Designing a minibinder for a RiboL-PSP-HEPN domain

A methionine stands in the middle of this site, on a helix with small alanines to one side and a leucine, a glutamine and a tyrosine to the other. It belongs to a RiboL-PSP-HEPN domain-containing protein from a Gemmatimonadota bacterium, and the sequence used here may be just one domain of that protein. Nothing below was measured in an experiment: all structures and effects on binding are computational predictions.

Target sequence: MSILAALEAAFRMDFLQRCYKRQKDSLSRSFRTLYQDKGQYVPLGDIFLQWKSHSTVPRSIISELEQAFKYRHWLAHGRYWTLKIGREYDYDDIYTLAESIYNSFPFEE

Starting binder, a helical minibinder of 83 residues: DNEPILRFLSAAQRLIRAFLKLIFAPPGRRSELRQEFRREQQEAKRAFREAMRDGRVSEEIRRDMTELYDFAMDLRREVVRHQ

The methionine is target Met13. The binder lays its first and third helices against the site, surrounding Met13 with Leu9, Ala12, Ile16 and Leu68. Each trial makes one or more changes to the binder and is compared with the parent, meaning the best design up to that point.

Trial 1. What does S10H+M65Y do? Ser10, in the first helix, only grazes target Gln17 and Glu109, and Met65, in the third, grazes target Leu16 and Tyr20.

Prediction: The modelled interaction gets much weaker, and the parent stays. His10 hydrogen-bonds to target Gln17 and Tyr65 packs on target Leu16, but binder Leu9 loses target Met13 and binder Asn2 loses target Tyr20. The larger side chains may gain their contacts by displacing their neighbours.

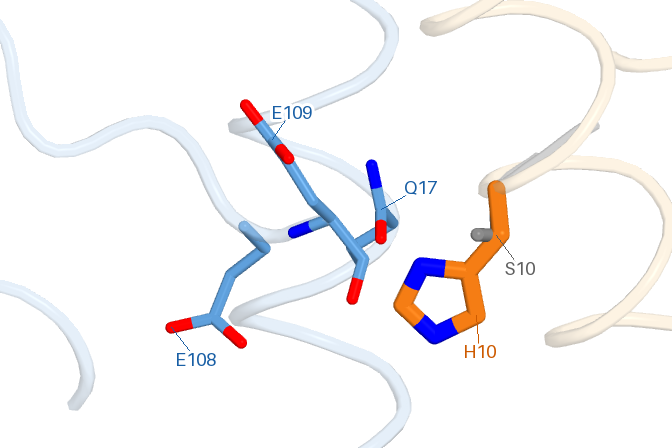
S10H near target Gln17, Glu108 and Glu109, with the old side chain gray, the new one orange and the target's residues blue. These views use one predicted model apiece and draw its polar contacts as dashes; the text counts only contacts that most of the models share.

Trial 2. How does D64Y fare? Asp64, in the third helix, rests against Gln40 in a target loop.

Prediction: The modelled interaction gets stronger, and this design becomes the parent. Tyr64 packs on target Leu16, Gln40 and Tyr41 and hydrogen-bonds to the Gln40 backbone, while binder Glu60 gains a hydrogen bond to Gln40. Tyrosine probably suits this spot because its ring covers nonpolar surface beyond an aspartate's reach while still offering a polar group.

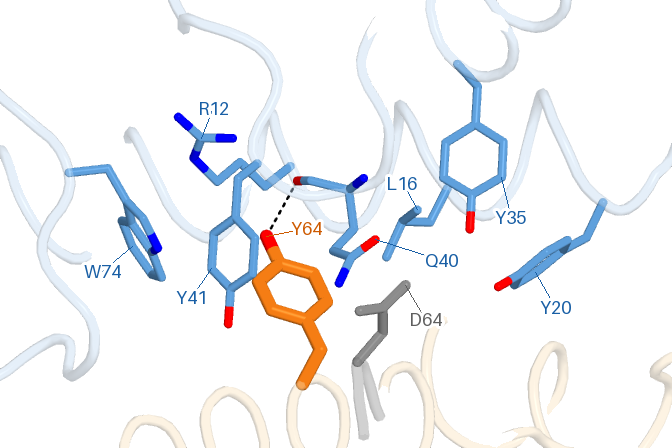
D64Y with target Leu16, Gln40, Tyr41 and their neighbours.

Trial 3. What follows from N2Y+L20F+E78D? Leu20, in the first helix, packs on target Tyr102. The loop residues Asn2 and Glu78 brush target Tyr20 and Met1, respectively.

Prediction: The changes give a stronger modelled interaction, and all are carried forward. Phe20 reaches target Ile3, Ala6, Leu7 and Ala98 as well as Tyr102. Tyr2 settles on target Tyr20, and Asp78 on target Met1. A ring filling the hydrophobic hollow between target helices is an appealing explanation, though no single change can take the credit.

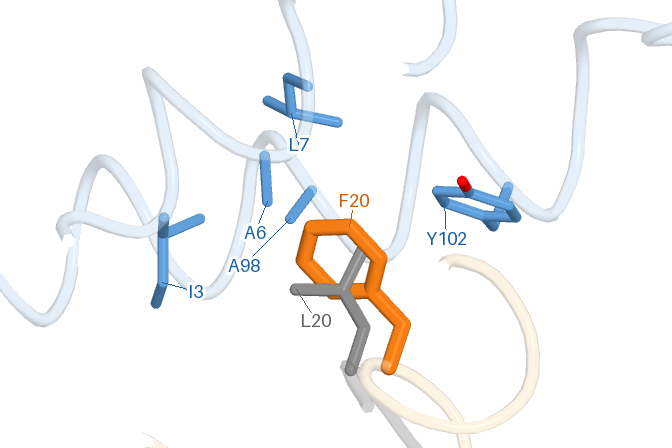
L20F among target Ile3, Ala6, Leu7, Ala98 and Tyr102.

Trial 4. What about F24M? Phe24, in the first helix, lies on target Tyr95, Ala98 and Glu99.

Prediction: The modelled interaction is about the same, so the parent is kept. Met24 only skims target Tyr95, and binder His82 gains a hydrogen bond to that tyrosine. Either the ring contributes little or the new bond makes up for it.

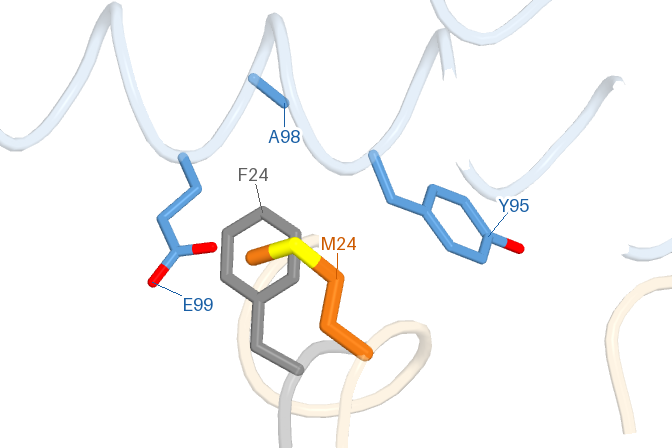
F24M beside target Tyr95, Ala98 and Glu99.

Trial 5. How does I23M+E67D compare? Ile23, in the first helix, packs on target Tyr95, and Glu67, in the third, hydrogen-bonds to target Tyr41.

Prediction: Little changes in the modelled interaction, and the parent stands. Met23 hardly reaches target Tyr95, and the shorter Asp67 has no lasting contact with the target. Both original contacts seem dispensable.

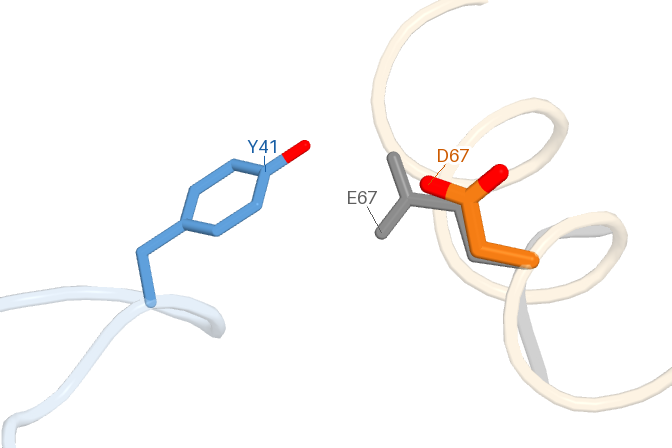
E67D near target Tyr41.

Trial 6. What happens with A12S+Q13K+E67S? In the first helix, Ala12 touches target Met13, while Gln13 hydrogen-bonds to the backbones of target Ala10 and Glu108 and packs on Ala10 and Glu109. Glu67 has its bond to target Tyr41.

Prediction: The modelled interaction gets weaker, and the changes are dropped. Ser12 still touches target Met13, but Ser67 lets go of the target. Lys13 keeps the bond to target Glu108, adds one to Gln17 and forms a salt bridge with Asp14, yet leaves Ala10. Binder Arg17 also loses its salt bridge to target Glu109. The new polar links may not repay the loss of the old ones.

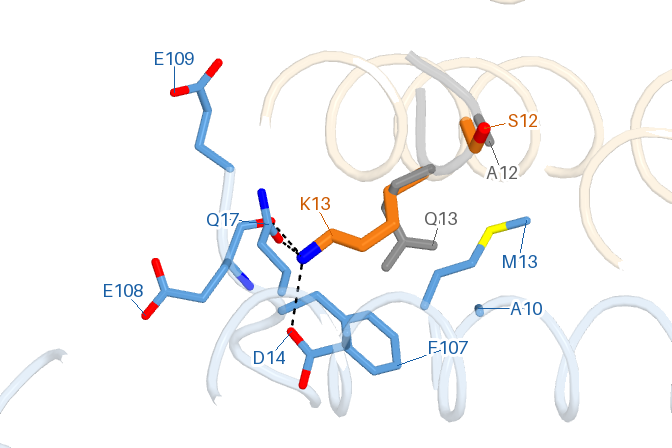
Q13K+A12S with target Ala10, Met13, Asp14, Gln17 and Glu108.

Trial 7. Does E60D make a difference? Glu60, in the third helix, packs on target Gln40 and hydrogen-bonds to it.

Prediction: The modelled interaction holds roughly level, leaving the parent in place. Asp60, one carbon shorter, scarcely meets target Gln40, and binder Glu67 loses its bond to target Tyr41. Such bonds may be worth little because water can replace them.

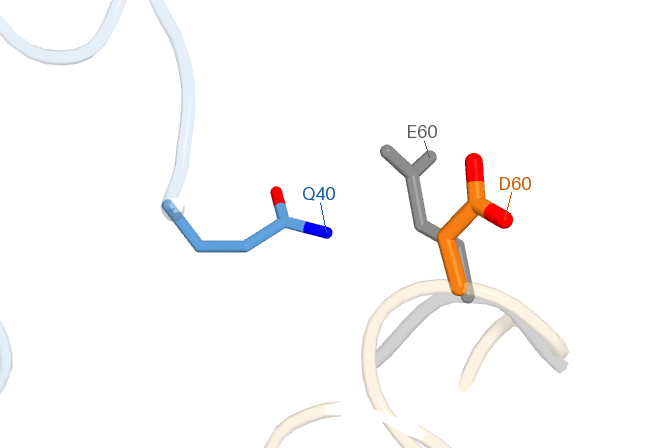
E60D beside target Gln40.

Trial 8. What comes of L6N+L68E+R77E? Leu6, in the first helix, packs on target Gln17, Tyr20 and Lys21. Leu68, in the third, touches target Met13, and the loop residue Arg77 has no steady partner on the target.

Prediction: A far weaker modelled interaction results, and the parent is retained. Asn6 barely reaches target Tyr20 and Lys21, and Glu77 stays clear of the target. Glu68 puts a charge against target Met13, which binder Leu9 no longer touches. Trading nonpolar packing for groups that prefer water is a likely cost.

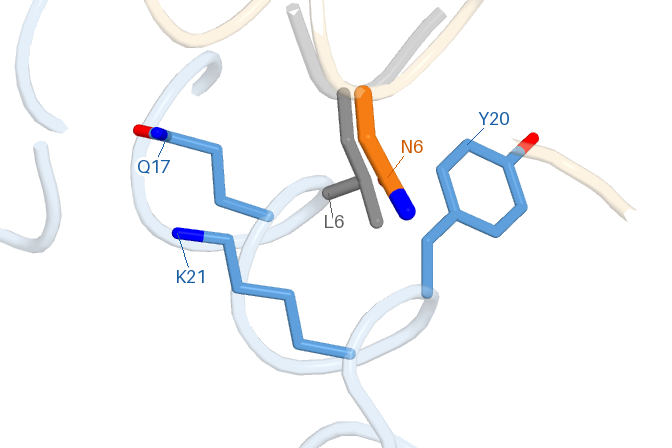
L6N near target Gln17, Tyr20 and Lys21.

Trial 9. What is the effect of L9K+F24W+I61F? Leu9, in the first helix, sits among target Met13, Leu16, Gln17 and Tyr20. Phe24 lies on target Tyr95, Ala98 and Glu99, and Ile61, in the third helix, grazes target Tyr20.

Prediction: The modelled interaction gets much weaker, and the parent stays. The binder cannot be placed reliably, so there are no new contacts to read. Burying a lysine in a largely nonpolar cluster is a plausible cause, but either larger ring could also interfere.

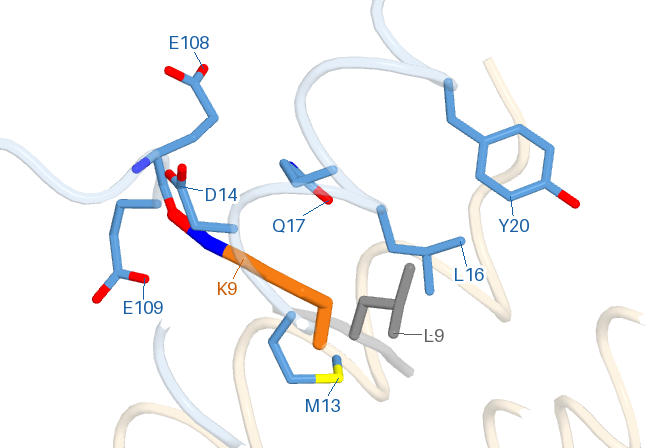
L9K with target Met13, Leu16, Gln17 and Tyr20.

Trial 10. Where does L6E+Q13N+H82Q lead? Leu6 covers target Gln17, Tyr20 and Lys21, Gln13 links the backbones of target Ala10 and Glu108, and the loop residue His82 touches target Tyr91.

Prediction: These changes leave the modelled interaction far weaker and are discarded. Glu6 touches only target Lys21, Asn13 keeps only the bond to target Glu108, and Gln82 makes no stable contact. Asparagine may be too short to span both backbone sites, and glutamate probably covers the target tyrosine less well than leucine.

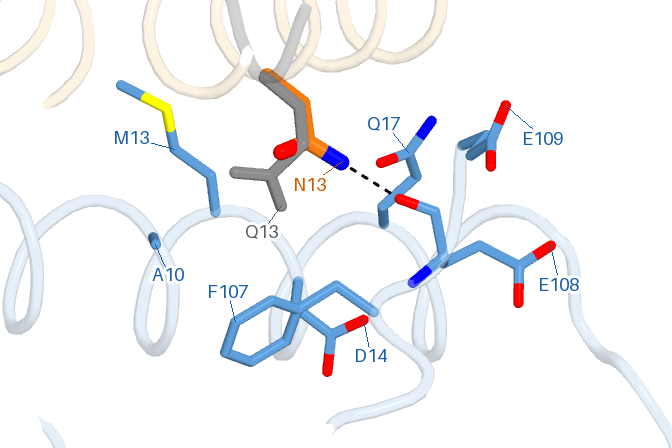
Q13N near target Ala10, Glu108 and Glu109.

Trial 11. How does the design respond to I61P? Ile61, in the third helix, makes only glancing contact with target Tyr20.

Prediction: The modelled interaction is essentially unchanged, and so is the parent. Pro61 brushes target Gln40, and the backbone of binder Glu60 gains a hydrogen bond to Gln40. Proline often disrupts helices, but this position may be near enough to the start of its helix to accept one.

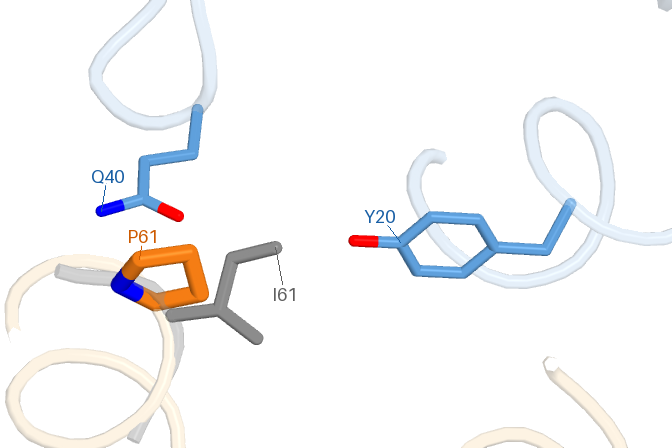
I61P with target Tyr20 and Gln40.

Trial 12. What does L6R+L75F bring? Leu6 rests on target Gln17, Tyr20 and Lys21, and the loop residue Leu75 just reaches target Ala6.

Prediction: The modelled interaction weakens, so neither change is kept. Arg6 holds target Tyr20 and Lys21 but loses Gln17, and Phe75 packs on target Ala6. Binder Leu9 and Ile16 both come away from target Met13. A positive charge beside the target lysine, or the added bulk at position 75, may shift the first helix.

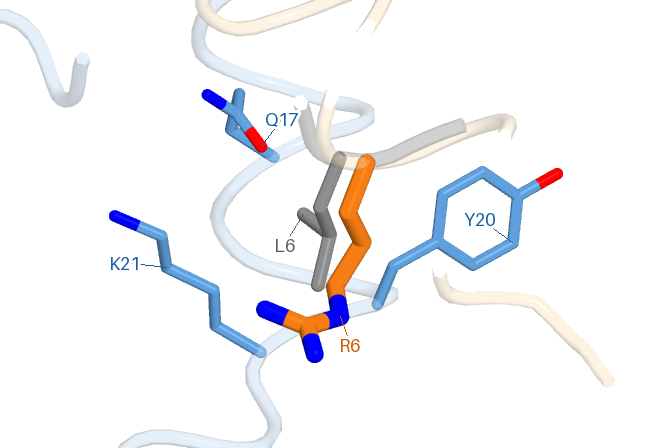
L6R beside target Gln17, Tyr20 and Lys21.

Trial 13. And L6R+R17D? Leu6 has the same partners as before, while Arg17, also in the first helix, packs on target Tyr102 and forms a salt bridge with target Glu109.

Prediction: Here the modelled interaction gets much weaker, and the parent remains. Arg6 again misses target Gln17. Asp17 barely meets target Tyr102 and has no salt bridge, and binder Gln13 loses target Ala10. An acid facing the target's acidic tail could explain the steeper drop than in trial 12, although the absence of L75F is another difference.

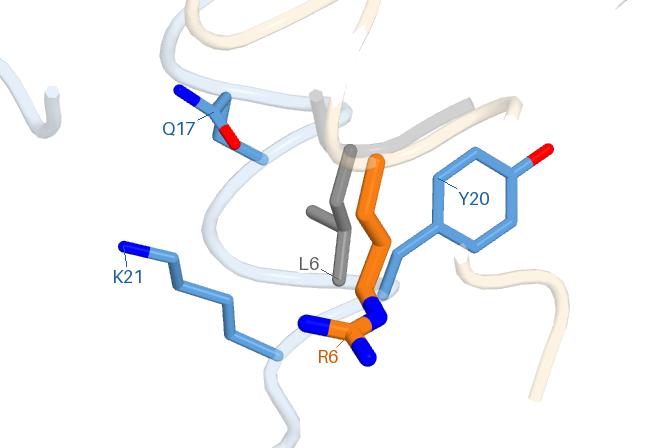
L6R with target Gln17, Tyr20 and Lys21.

Trial 14. How does L9M+Q13Y turn out? Leu9 packs on target Met13, Leu16, Gln17 and Tyr20, and Gln13 bonds to the backbones of target Ala10 and Glu108.

Prediction: The modelled interaction is far weaker, and the design is set aside. Met9 keeps all of the leucine's partners. Tyr13 packs on target Ala10, Met13, Phe107 and Glu109 but makes neither backbone bond, and binder Ile16 loses target Met13. The missing bonds may matter more than the added packing, though the more flexible methionine could contribute.

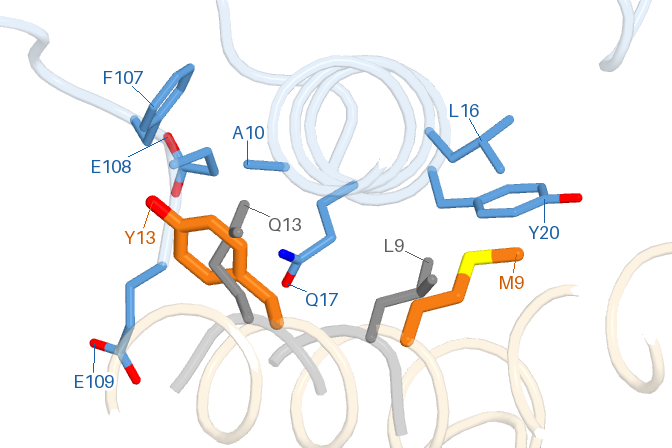
Q13Y+L9M with target Ala10, Leu16, Gln17, Tyr20, Phe107 and Glu109.

Trial 15. What results from I16V+R77A? Ile16, in the first helix, packs on target Ala9, Ala10 and Met13, while Arg77 has no lasting contact with the target.

Prediction: The modelled interaction gets stronger, making this the new parent. Val16 packs only on target Met13, Ala77 stays off the target, and binder Gln13 now also touches Met13. A smaller side chain might let the helix seat more snugly, but the contacts do not clearly explain the gain or show which change produces it.

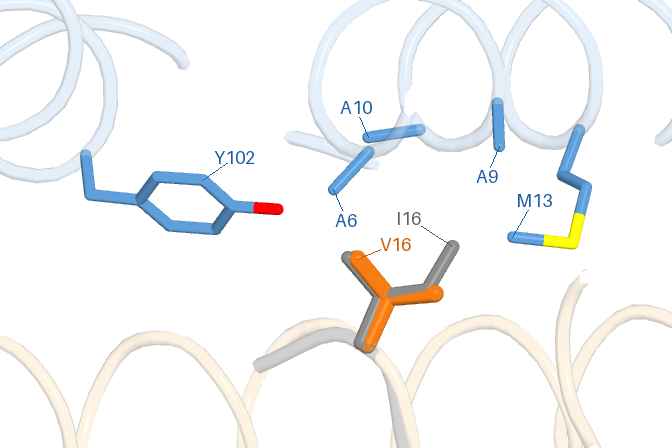
I16V among target Ala6, Ala9, Ala10, Met13 and Tyr102.

Trial 16. What does Y2V do? Tyr2, in the binder's opening loop, packs on target Tyr20.

Prediction: The modelled interaction stays about level, and the parent keeps its tyrosine. Val2 also packs on target Tyr20, and binder His82 picks up target Asp92. An aromatic ring appears unnecessary at position 2.

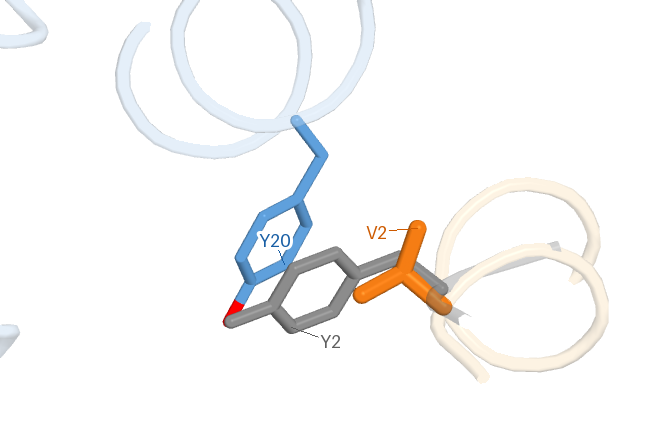
Y2V beside target Tyr20.

Trial 17. What happens with F20D+I23Y+M65T? Phe20 sits among target Ile3, Ala6, Leu7, Ala98 and Tyr102. Ile23 touches target Ile3 and Tyr95, and Met65 grazes target Leu16.

Prediction: The modelled interaction weakens greatly, and the parent is kept. No trustworthy arrangement of the complex emerges. Aspartate would leave the hydrophobic hollow underfilled and bury a charge there, a likely problem even though the other changes may add to it.

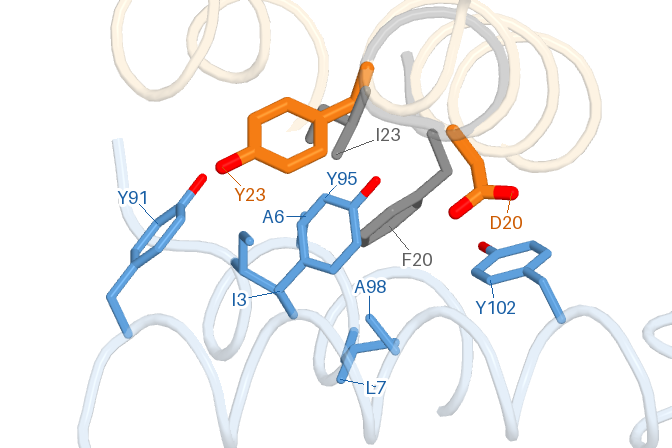
F20D+I23Y laid onto the parent's pose, with target Ile3, Ala6, Leu7, Tyr95, Ala98 and Tyr102.

Trial 18. How does L9D+R14N fare? Leu9 lies against target Met13, Leu16, Gln17 and Tyr20, and Arg14, in the same helix, packs on target Glu109.

Prediction: The modelled interaction becomes much weaker, and both changes are dropped. Asp9 hydrogen-bonds to target Gln17 but loses Tyr20, and Asn14 has no steady target partner. Binder Ser10 and Gln13 lose their backbone bonds to target Glu109 and Ala10, respectively. A new hydrogen bond probably cannot pay for a charge beside target Met13 and Leu16, and removing the arginine may loosen the hold on the tail.

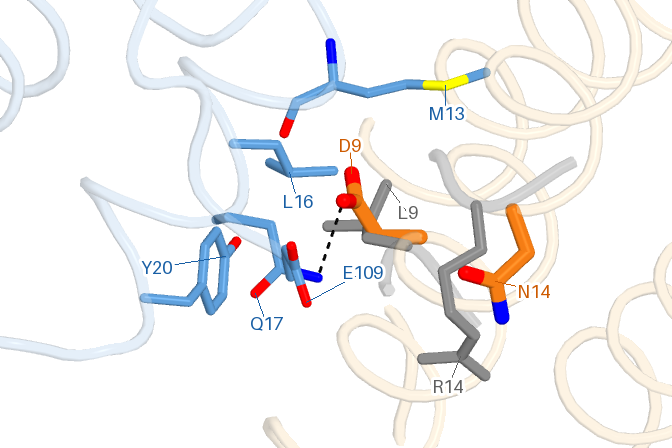
L9D+R14N with target Met13, Leu16, Gln17, Tyr20 and Glu109.

Trial 19. What comes of E67G+R81A+H82L? In this parent, Glu67 only brushes target Tyr41, and the loop residues Arg81 and His82 brush target Tyr91 and Tyr95, respectively.

Prediction: There is no appreciable shift in the modelled interaction, and the parent stands. None of the new residues keeps in contact with the target, suggesting that these fringe positions contribute little.

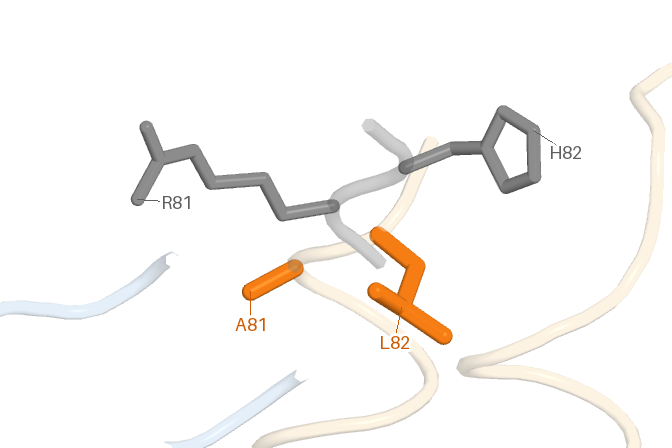
H82L+R81A, with the old binder laid onto the new pose and no target residue close enough to be drawn.

The best design overall comes from trial 15 and carries N2Y+I16V+L20F+D64Y+R77A+E78D. Its modelled interaction is far stronger than that of the starting binder, and its interface is predicted with confidence.

Final sequence: DYEPILRFLSAAQRLVRAFFKLIFAPPGRRSELRQEFRREQQEAKRAFREAMRDGRVSEEIRRYMTELYDFAMDLRADVVRHQ

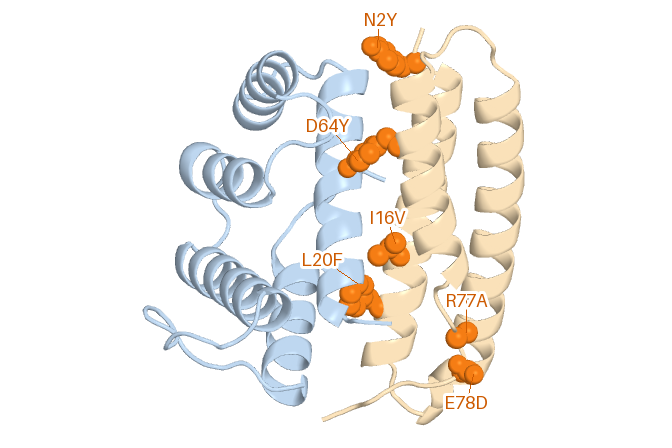
The final complex, with the target pale blue, the binder pale orange and the side chains that differ from the start as orange spheres.

What does this target want from a binder? The predictions favor nonpolar cover along the target helix from Met13 to Tyr20, supplied by binder Leu6, Leu9, Ala12, a compact Val16 and Leu68. They also favor an aromatic ring on each flank: binder Phe20 in the hollow between target Ile3, Leu7 and Tyr102, and binder Tyr64 against target Leu16, Gln40 and Tyr41. Of the changes kept, only D64Y shows its predicted benefit in isolation.

For polar contacts, the predictions favor binder Gln13, which spans the backbones of target Ala10 and Glu108, and binder Arg17, which pairs with target Glu109. Binder positions 2, 23, 24, 60, 61, 67, 81 and 82 accept at least some substitutions with little predicted effect.

The predictions argue against charged or polar side chains at binder positions 6, 9, 20 and 68, an acid at 17, replacing Gln13, and added bulk at 10 and 65. These warnings come from changes made in combination, so each is an inference. Across the trials, new contacts tend not to help the modelled interaction when they come at the expense of the packing around target Met13 or the bond to target Ala10.